A walk through a nanobody interface on the hydroxylase Neut_0373

The target is the Fe2OG dioxygenase domain of the PKHD-type hydroxylase Neut_0373 from Nitrosomonas eutropha. The site poses a mixed chemical problem. Much of it is greasy strand surface, with Phe7, Leu43, Met74, Ile76, Ile94, Met98 and Ile100 on offer, while Arg9, Asn47, Gln49 and Glu92 add charge and polarity. A binder has to cover the oily part without stranding polar groups there, and still satisfy the polar part. The binder is a nanobody, a single antibody domain with three variable loops (CDR1 to CDR3) on a conserved framework. Both the structures and the verdicts here are computed, not measured: each mutation was judged by how the complex was predicted to look and how well its interface scored.

Residues are numbered sequentially along each chain shown, not by an antibody scheme.

Target sequence: KIMPPFFNRYSGKTNHYGFHVDNAMRMLPDGVGYVRADVSATLFLSNPQTYDGGELVINDTFGQQSVKLQAGSMVIYPSSSVHQVTPVTHGERIACFMFIQS
Starting nanobody: QVQLQESGGGLVQAGGSLRLSCAASGSIVSESIMTWYRQAPGKQREWVATMDPGGQTIYASSVEGRFTLSRDNAKNTVYLQMNSLKPEDTAVYYCNLLRLLRGYWGQGTQVTVSS

Backbone model:
Amino acid sequence: KIMPPFFNRYSGKTNHYGFHVDNAMRMLPDGVGYVRADVSATLFLSNPQTYDGGELVINDTFGQQSVKLQAGSMVIYPSSSVHQVTPVTHGERIACFMFIQS
Amino acid sequence: QVQLQESGGGLVQAGGSLRLSCAASGSIVSESIMTWYRQAPGKQREWVATMDPGGQTIYASSVEGRFTLSRDNAKNTVYLQMNSLKPEDTAVYYCNLLRLLRGYWGQGTQVTVSS
């Protein structure tokens, strides 16, 4: 099951809000229950040369990795690993974030 | 087999309009993330606009307010209405369909905007 995708636009000194997924559990929109997001994916829409910062930081048991890919590229990772997108200090970062429940 | 066919490109004077079409077969547009990209000679492919399965749209800053993404689910087709065209919009425009984490590309349609 794929949760509805979420577009993010970060630019300038603003838009430091990203997804924080501590335990891969999310409240359903109606507040009735929770859905487990097993896999996350980020589709990069902006070319990396057009903005500064905006790295997707993925934590795993062996450390922290920063990801900033070409427009049209997608990264797939366990939902429990994603903690933030770093601030965009110049330019504009556009990406599409997806949760996938297996 | 998924196939995408872009059409609607051509030569237009600055300030003019064109509507691009991307007709899909072998996959379902209304269940896909549909994206337009463009590539000018000697430049990297650039993102233009994206529509999610729910119909929400997002645009590159360089085209926002001038370009409009829409779709016709009965025809399994997505459209890019391009208004107030500028010479810098000159490029080959490509449609991309992403469904079930698989992406497919069309062959592109040329848009040329003369000054």
């Amino acid at each position: 099951k794929i949760m509805p995708p979420f577009f993010n636009r970060y630019s300038g000194k603003t838009n430091h809000y990203g997804f924080h997924v501590d335990n891969a559990m999310r409240m359903l929109p109606d507040g009735v229950g929770y859905v487990r997001a097993d896999v996350s994916a980020t589709l990069f829409l902006s070319n990396p040369q057009t903005y500064d910062g905006g790295e997707l930081v993925i934590n795993d048991t062996f450390g922290q990795q920063s990801v900033k890919l070409q427009a049209g590229s997608m990264v797939i990772y366990p939902s429990s690993s994603v903690h933030q997108v770093t601030p965009v200090t110049h330019g504009e970062r556009i990406a599409c974030f997806m949760f996938i429940q297996s | 087999q998924v196939q995408l066919q872009e059409s609607g490109g051509g030569l237009v004077q600055a300030g003019g309009s064109l509507r691009l079409s991307c007709a899909a077969s072998g996959s379902i547009v209304s269940e896909s993330i549909m994206t337009w990209y463009r590539q000018a000679p000697g430049k990297q492919r650039e993102w233009v606009a994206t529509m999610d399965p729910g119909g929400q749209t997002i645009y590159a800053s360089s085209v926002e307010g001038r370009f409009t993404l829409s779709r016709d689910n009965a025809k399994n087709t997505v459209y890019l209405q391009m208004n107030s065209l500028k010479p810098e919009d000159t490029a080959v425009y490509y449609c991309n369909l992403l469904r079930l984490l698989r992406g497919y590309w069309g062959q592109g349609t040329q848009v040329t905007v003369s000054s």

In the starting model, the binder's Ile33 (CDR1) lay against the target's Met98, and Leu98 and Leu101 (CDR3) covered Met74, with Leu101 also reaching Ile100. Thr50, Asp52, Pro53 and Ile58, in or beside CDR2, met the target's Pro5, Phe7 and Arg9. From the framework, Tyr37 and Trp47 added nonpolar contacts, Ser61 hydrogen-bonded to Arg9 and Glu92, and the backbones of Arg45 and Tyr59 hydrogen-bonded to Asn47 and Arg9.

The first round put asparagine in place of Ile33, which touched Met98, and phenylalanine in place of Asp52, which touched Pro5 and Phe7. The pair came out behind in the prediction, so the starting design remained the running best. Neither new side chain was placed reliably. Asparagine is a polar replacement beside a greasy methionine, which may have hurt, but the two effects cannot be separated.

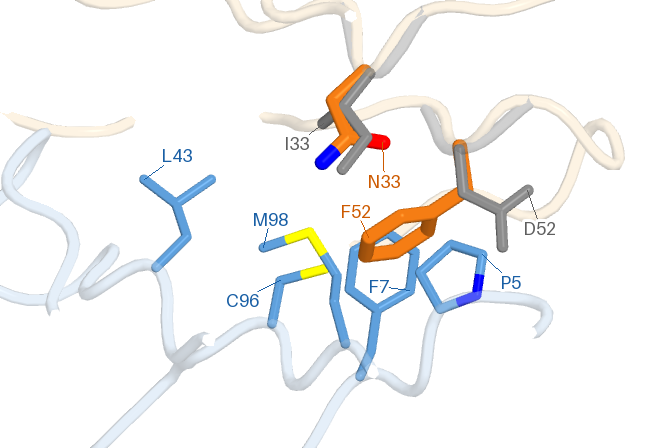
Asparagine in place of Ile33 and phenylalanine in place of Asp52, laid onto the earlier pose, with the old side chains gray, the new ones orange and target residues including Pro5, Phe7 and Met98 blue. These views use one predicted model apiece and draw its polar contacts as dashes; a bond that most other predictions lack is treated as absent in the text.

The second round placed tyrosine at Leu101, a CDR3 residue resting on Met74 and Ile100. This mutation was expected to reduce affinity and was dropped. Its contacts could not be read with confidence; perhaps the bulkier, partly polar ring suited that greasy patch less well than leucine.

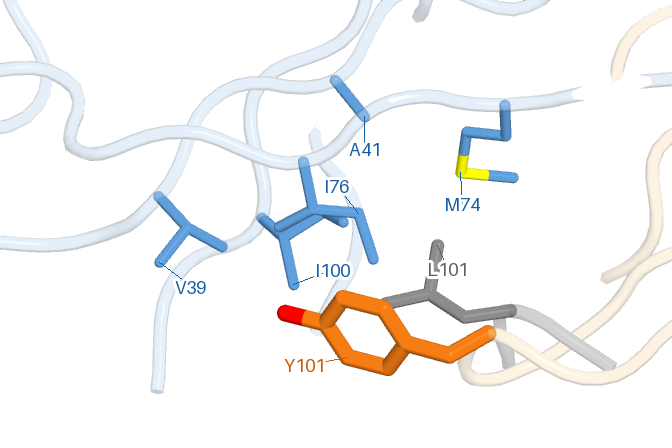
Tyrosine in place of Leu101, near Met74, Ile76 and Ile100 of the target.

Next came valine in place of Thr50, which had touched Phe7, together with glutamate in place of Ile58, which had touched Phe7 and Arg9. The double mutant fell behind the running best in the prediction. A negative charge near Arg9 might look attractive, yet the model settled on no dependable contacts for either residue, and the cause stays open.

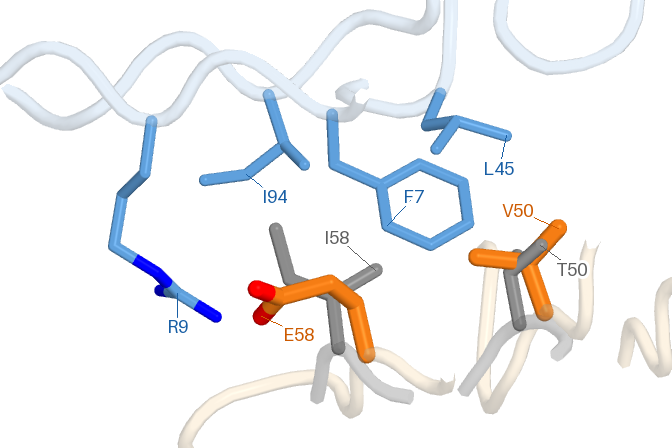
Valine in place of Thr50 and glutamate in place of Ile58, near Phe7 and Arg9 of the target.

The fourth round returned to Ile58 alone, replacing it with histidine. It came out ahead in the prediction, and His58 was carried forward. The new side chain kept Phe7 but gave up Arg9. Elsewhere, Tyr37 gained Leu45 while Asp52 lost Phe7. A plausible reason is that histidine offers a flat aromatic ring to Phe7 while staying polar.

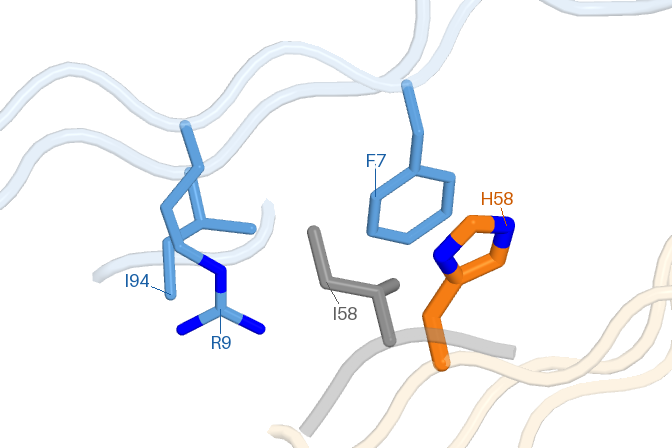
Histidine in place of Ile58, near Phe7 and Arg9 of the target.

With that design as the running best, valine was tried at both Thr50 and His58, each of which touched Phe7. Affinity was expected to drop sharply, and both were discarded. The prediction gave no trustworthy placement for either valine. Losing the histidine ring may have contributed, though this pair alone could not show it.

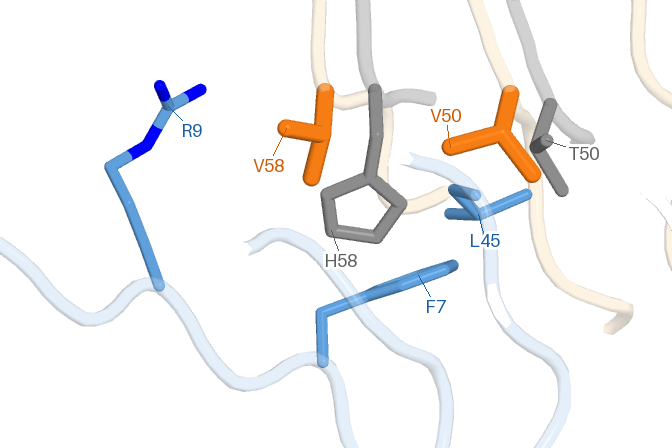
Valine in place of Thr50 and of His58, near Phe7 and Arg9 of the target.

The sixth round combined isoleucine in place of Thr50, again a Phe7 neighbor, with tyrosine in place of Leu101, which by now touched Met74, Ile76 and Ile100. The result was far behind the running best in the prediction. Tyrosine had already done worse at 101 by itself, but how much isoleucine added is unknown, and no contacts were clear.

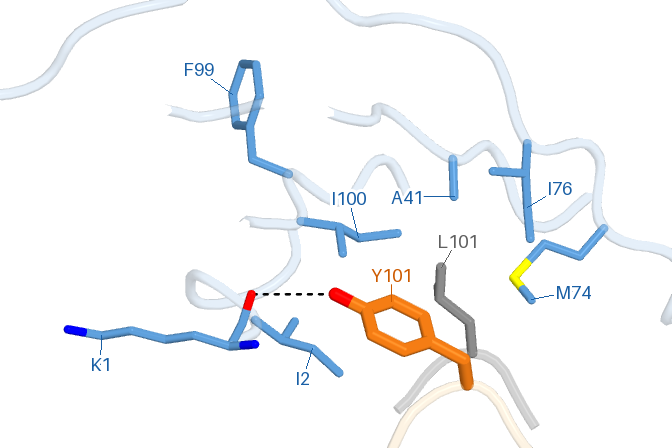
Tyrosine in place of Leu101, near Met74, Ile76 and Ile100 of the target.

Glycine then replaced Thr50, removing its side chain and thus its touch on Phe7, while isoleucine replaced Leu101 over Met74, Ile76 and Ile100. A large loss of affinity was predicted, and the running best stood. Isoleucine is as greasy as leucine, so greasiness alone does not account for the result; the missing side chain at 50 may matter, but the pair hides its share.

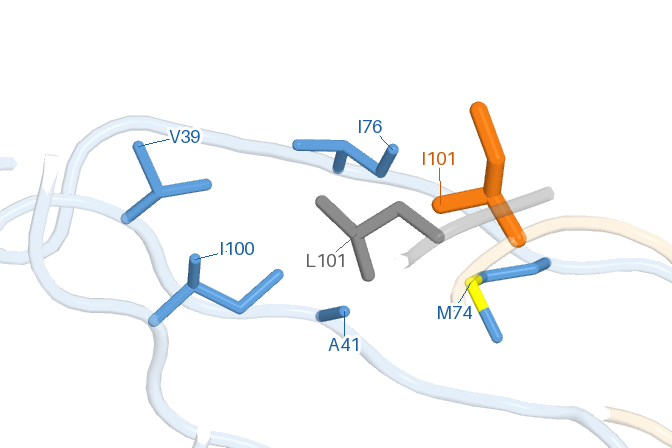
Isoleucine in place of Leu101, near Met74, Ile76 and Ile100 of the target.

In round eight, alanine took the place of Pro53, which sat on the target's Pro5, and methionine took the place of Leu101 on its same three neighbors. The design came out far behind in the prediction. Alanine offers less surface to Pro5, a possible weakness, but neither residue had a reliable position from which to judge.

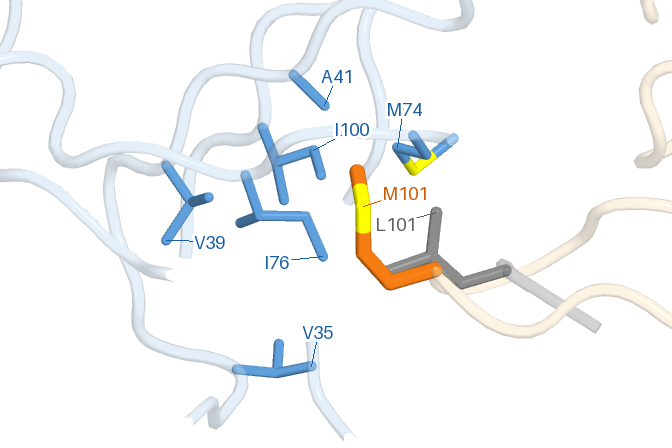
Methionine in place of Leu101, near Met74, Ile76 and Ile100 of the target.

Round nine tested valine in place of His58 by itself, with the Phe7 contact at stake. It was expected to reduce affinity greatly, and His58 stayed. Since nothing else changed, the loss belongs to this mutation. Valine has neither an aromatic ring nor polarity, which probably explains part of it, though the new contacts were not resolved.

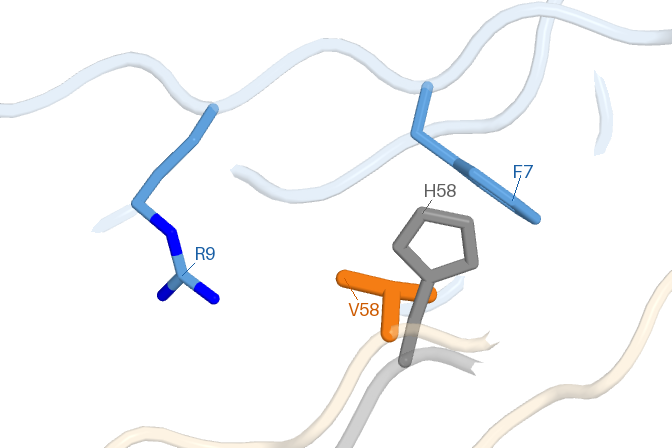
Valine in place of His58, near Phe7 and Arg9 of the target.

Attention moved to CDR3, with glycine in place of Leu98, which covered Met74 and Met98, and isoleucine in place of Leu100, which only grazed Ile2. The prediction put this pair far behind. Glycine has no side chain to cover the two methionines, the likelier source of trouble, but the mutations were not tested apart.

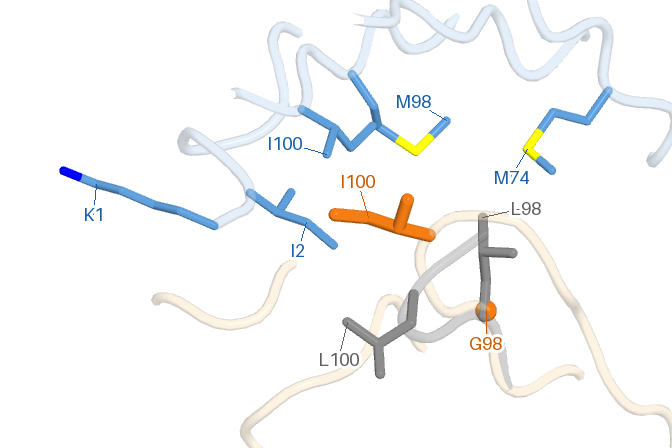
Glycine in place of Leu98 and isoleucine in place of Leu100, laid onto the earlier pose, near Ile2, Met74 and Met98 of the target.

The eleventh round set asparagine in place of Pro53, the residue against Pro5, and glutamine in place of Tyr59, whose backbone hydrogen-bonded to Arg9. Predicted affinity fell heavily, and the running best was kept. That backbone bond does not depend directly on the tyrosine side chain, so its chemistry offers no simple explanation.

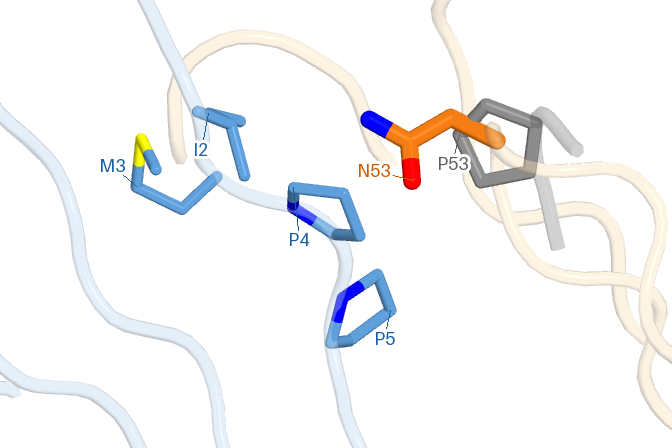
Asparagine in place of Pro53, near Pro5 and its neighbors on the target.

Two larger aromatics followed: tyrosine in place of Ile33, which touched Pro5 and Met98, and tryptophan in place of His58 on Phe7. Together they were expected to weaken binding severely. Size may be the problem, since both newcomers are much bulkier than what they replaced, but no settled contacts were available to confirm it.

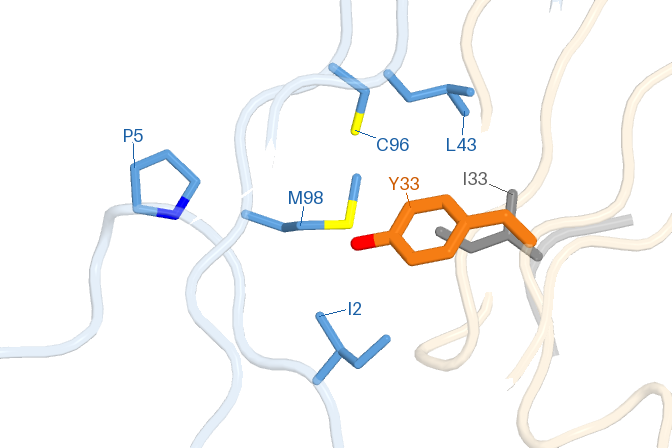
Tyrosine in place of Ile33, near Pro5, Leu43 and Met98 of the target.

Round thirteen brought histidine in place of Thr50, beside Phe7, and tryptophan in place of Leu100, with its faint touch on Ile2. This too landed far behind in the prediction. Both side chains grew, so crowding is conceivable, but the model does not reveal which one did the harm.

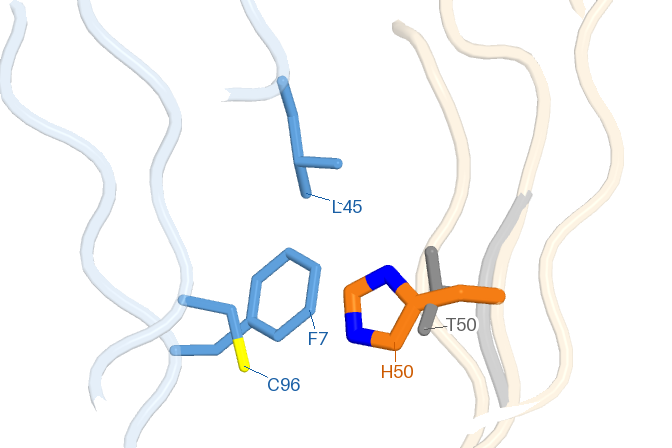
Histidine in place of Thr50, laid onto the earlier pose, near Phe7, Leu45 and Cys96 of the target.

Asparagine in place of Thr50 was then tried alone, again with the Phe7 contact in play. A large drop in affinity was predicted, so threonine remained. Here the loss can be assigned to position 50. Asparagine is more polar than threonine, which may suit a phenylalanine neighbor poorly.

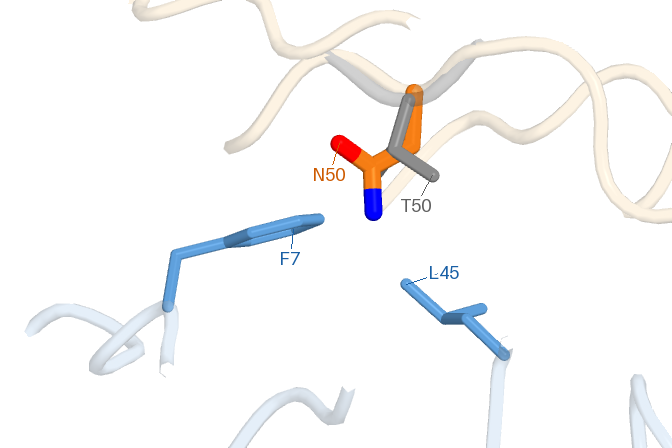
Asparagine in place of Thr50, laid onto the earlier pose, near Phe7 and Leu45 of the target.

The fifteenth round joined leucine in place of Asp52, which touched Pro5, with asparagine in place of Leu100, which brushed Ile2. The pair was expected to enhance affinity, and both mutations were carried forward. Leu52 made only faint contact with Pro5, Phe7 and Cys96, while Asn100 rested more firmly on Ile2. Trp105 gained Gly72, and Thr50 lost Phe7. Removing a negative charge from beside nonpolar residues may have helped, but the credit cannot be divided.

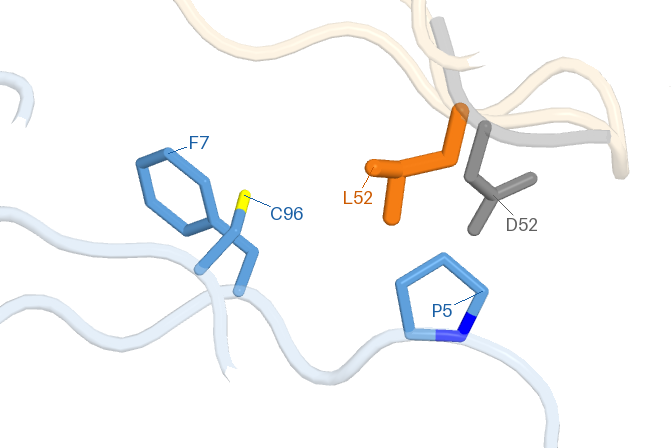
Leucine in place of Asp52, near Pro5, Phe7 and Cys96 of the target.

Phenylalanine next replaced His58, still in contact with Phe7. This came out behind the running best in the prediction, and histidine was retained. Phe58 kept the Phe7 contact, so that contact is not the whole story; histidine's polarity may be what was missed.

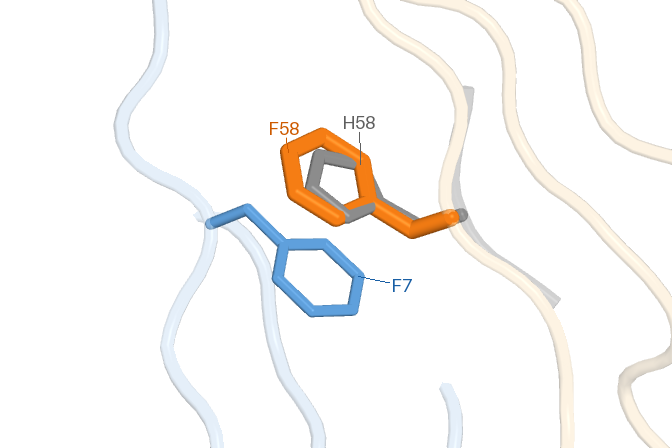
Phenylalanine in place of His58, near Phe7 of the target.

Round seventeen introduced glutamate in place of Gly54 and glutamine in place of Gly103, neither glycine having a steady target contact. The pair came out ahead in the prediction, and both were kept. Glu54 just reached Pro5, while the Gln103 side chain hydrogen-bonded to the backbone of Gly72; Gln44 also gained Asn47. That new hydrogen bond is a reasonable explanation, though glutamate's part was not isolated.

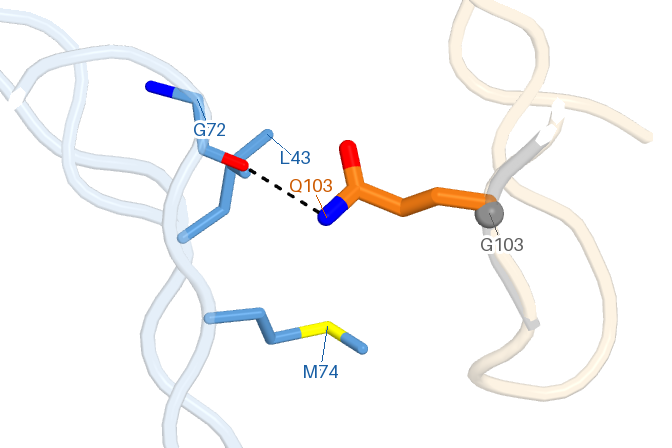
Glutamine in place of Gly103, near Leu43, Gly72 and Met74 of the target.

This last design was the overall best, with a confidently predicted interface and a large predicted gain over the start. It carries His58, Leu52, Asn100, Glu54 and Gln103.

Final nanobody: QVQLQESGGGLVQAGGSLRLSCAASGSIVSESIMTWYRQAPGKQREWVATMLPEGQTHYASSVEGRFTLSRDNAKNTVYLQMNSLKPEDTAVYYCNLLRNLRQYWGQGTQVTVSS

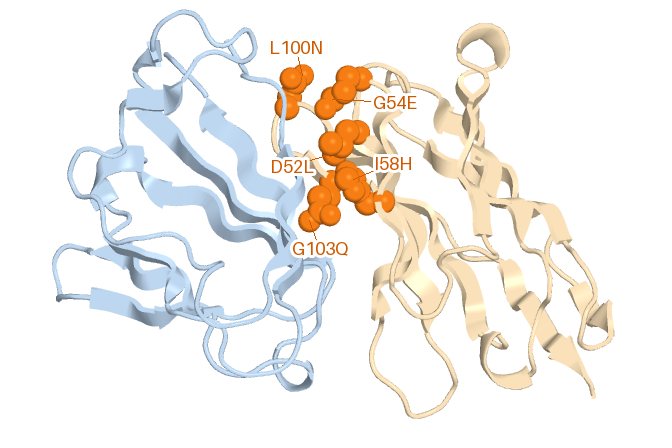
The whole final complex, with the target pale blue, the nanobody pale orange and the side chains that differ from the start shown as orange spheres.

For this target, the predictions favor a greasy core with polar contacts around it. Ile33, Leu98 and Leu101 carry the core, covering Met74, Ile76, Met98 and Ile100. Leucine is the favored choice at 101, where tyrosine alone did worse; isoleucine and methionine also lost, but only in pairs. Polar or larger residues at 33 and glycine at 98 are best treated with caution, as they too failed only in company.

Position 58 wants histidine: isoleucine, valine and phenylalanine each ranked below it in single swaps, so neither bulk nor an aromatic ring is enough. Threonine is favored at 50, where asparagine alone was costly, even though the final model no longer shows its Phe7 contact. Proline at 53 still covers Pro5, and its replacements lost only in combination.

Leu52 with Asn100, and Glu54 with Gln103, are favored as pairs, with Gln103 supplying a visible hydrogen bond to Gly72. In the framework, Tyr37 and Trp47 add nonpolar contact, while Gln44 and Arg45 hydrogen-bond around Asn47; none of these four was varied, so keeping them is the cautious choice. What the predictions advise against is swapping by resemblance alone: a similar side chain, or even a preserved contact, did not guarantee an equal result.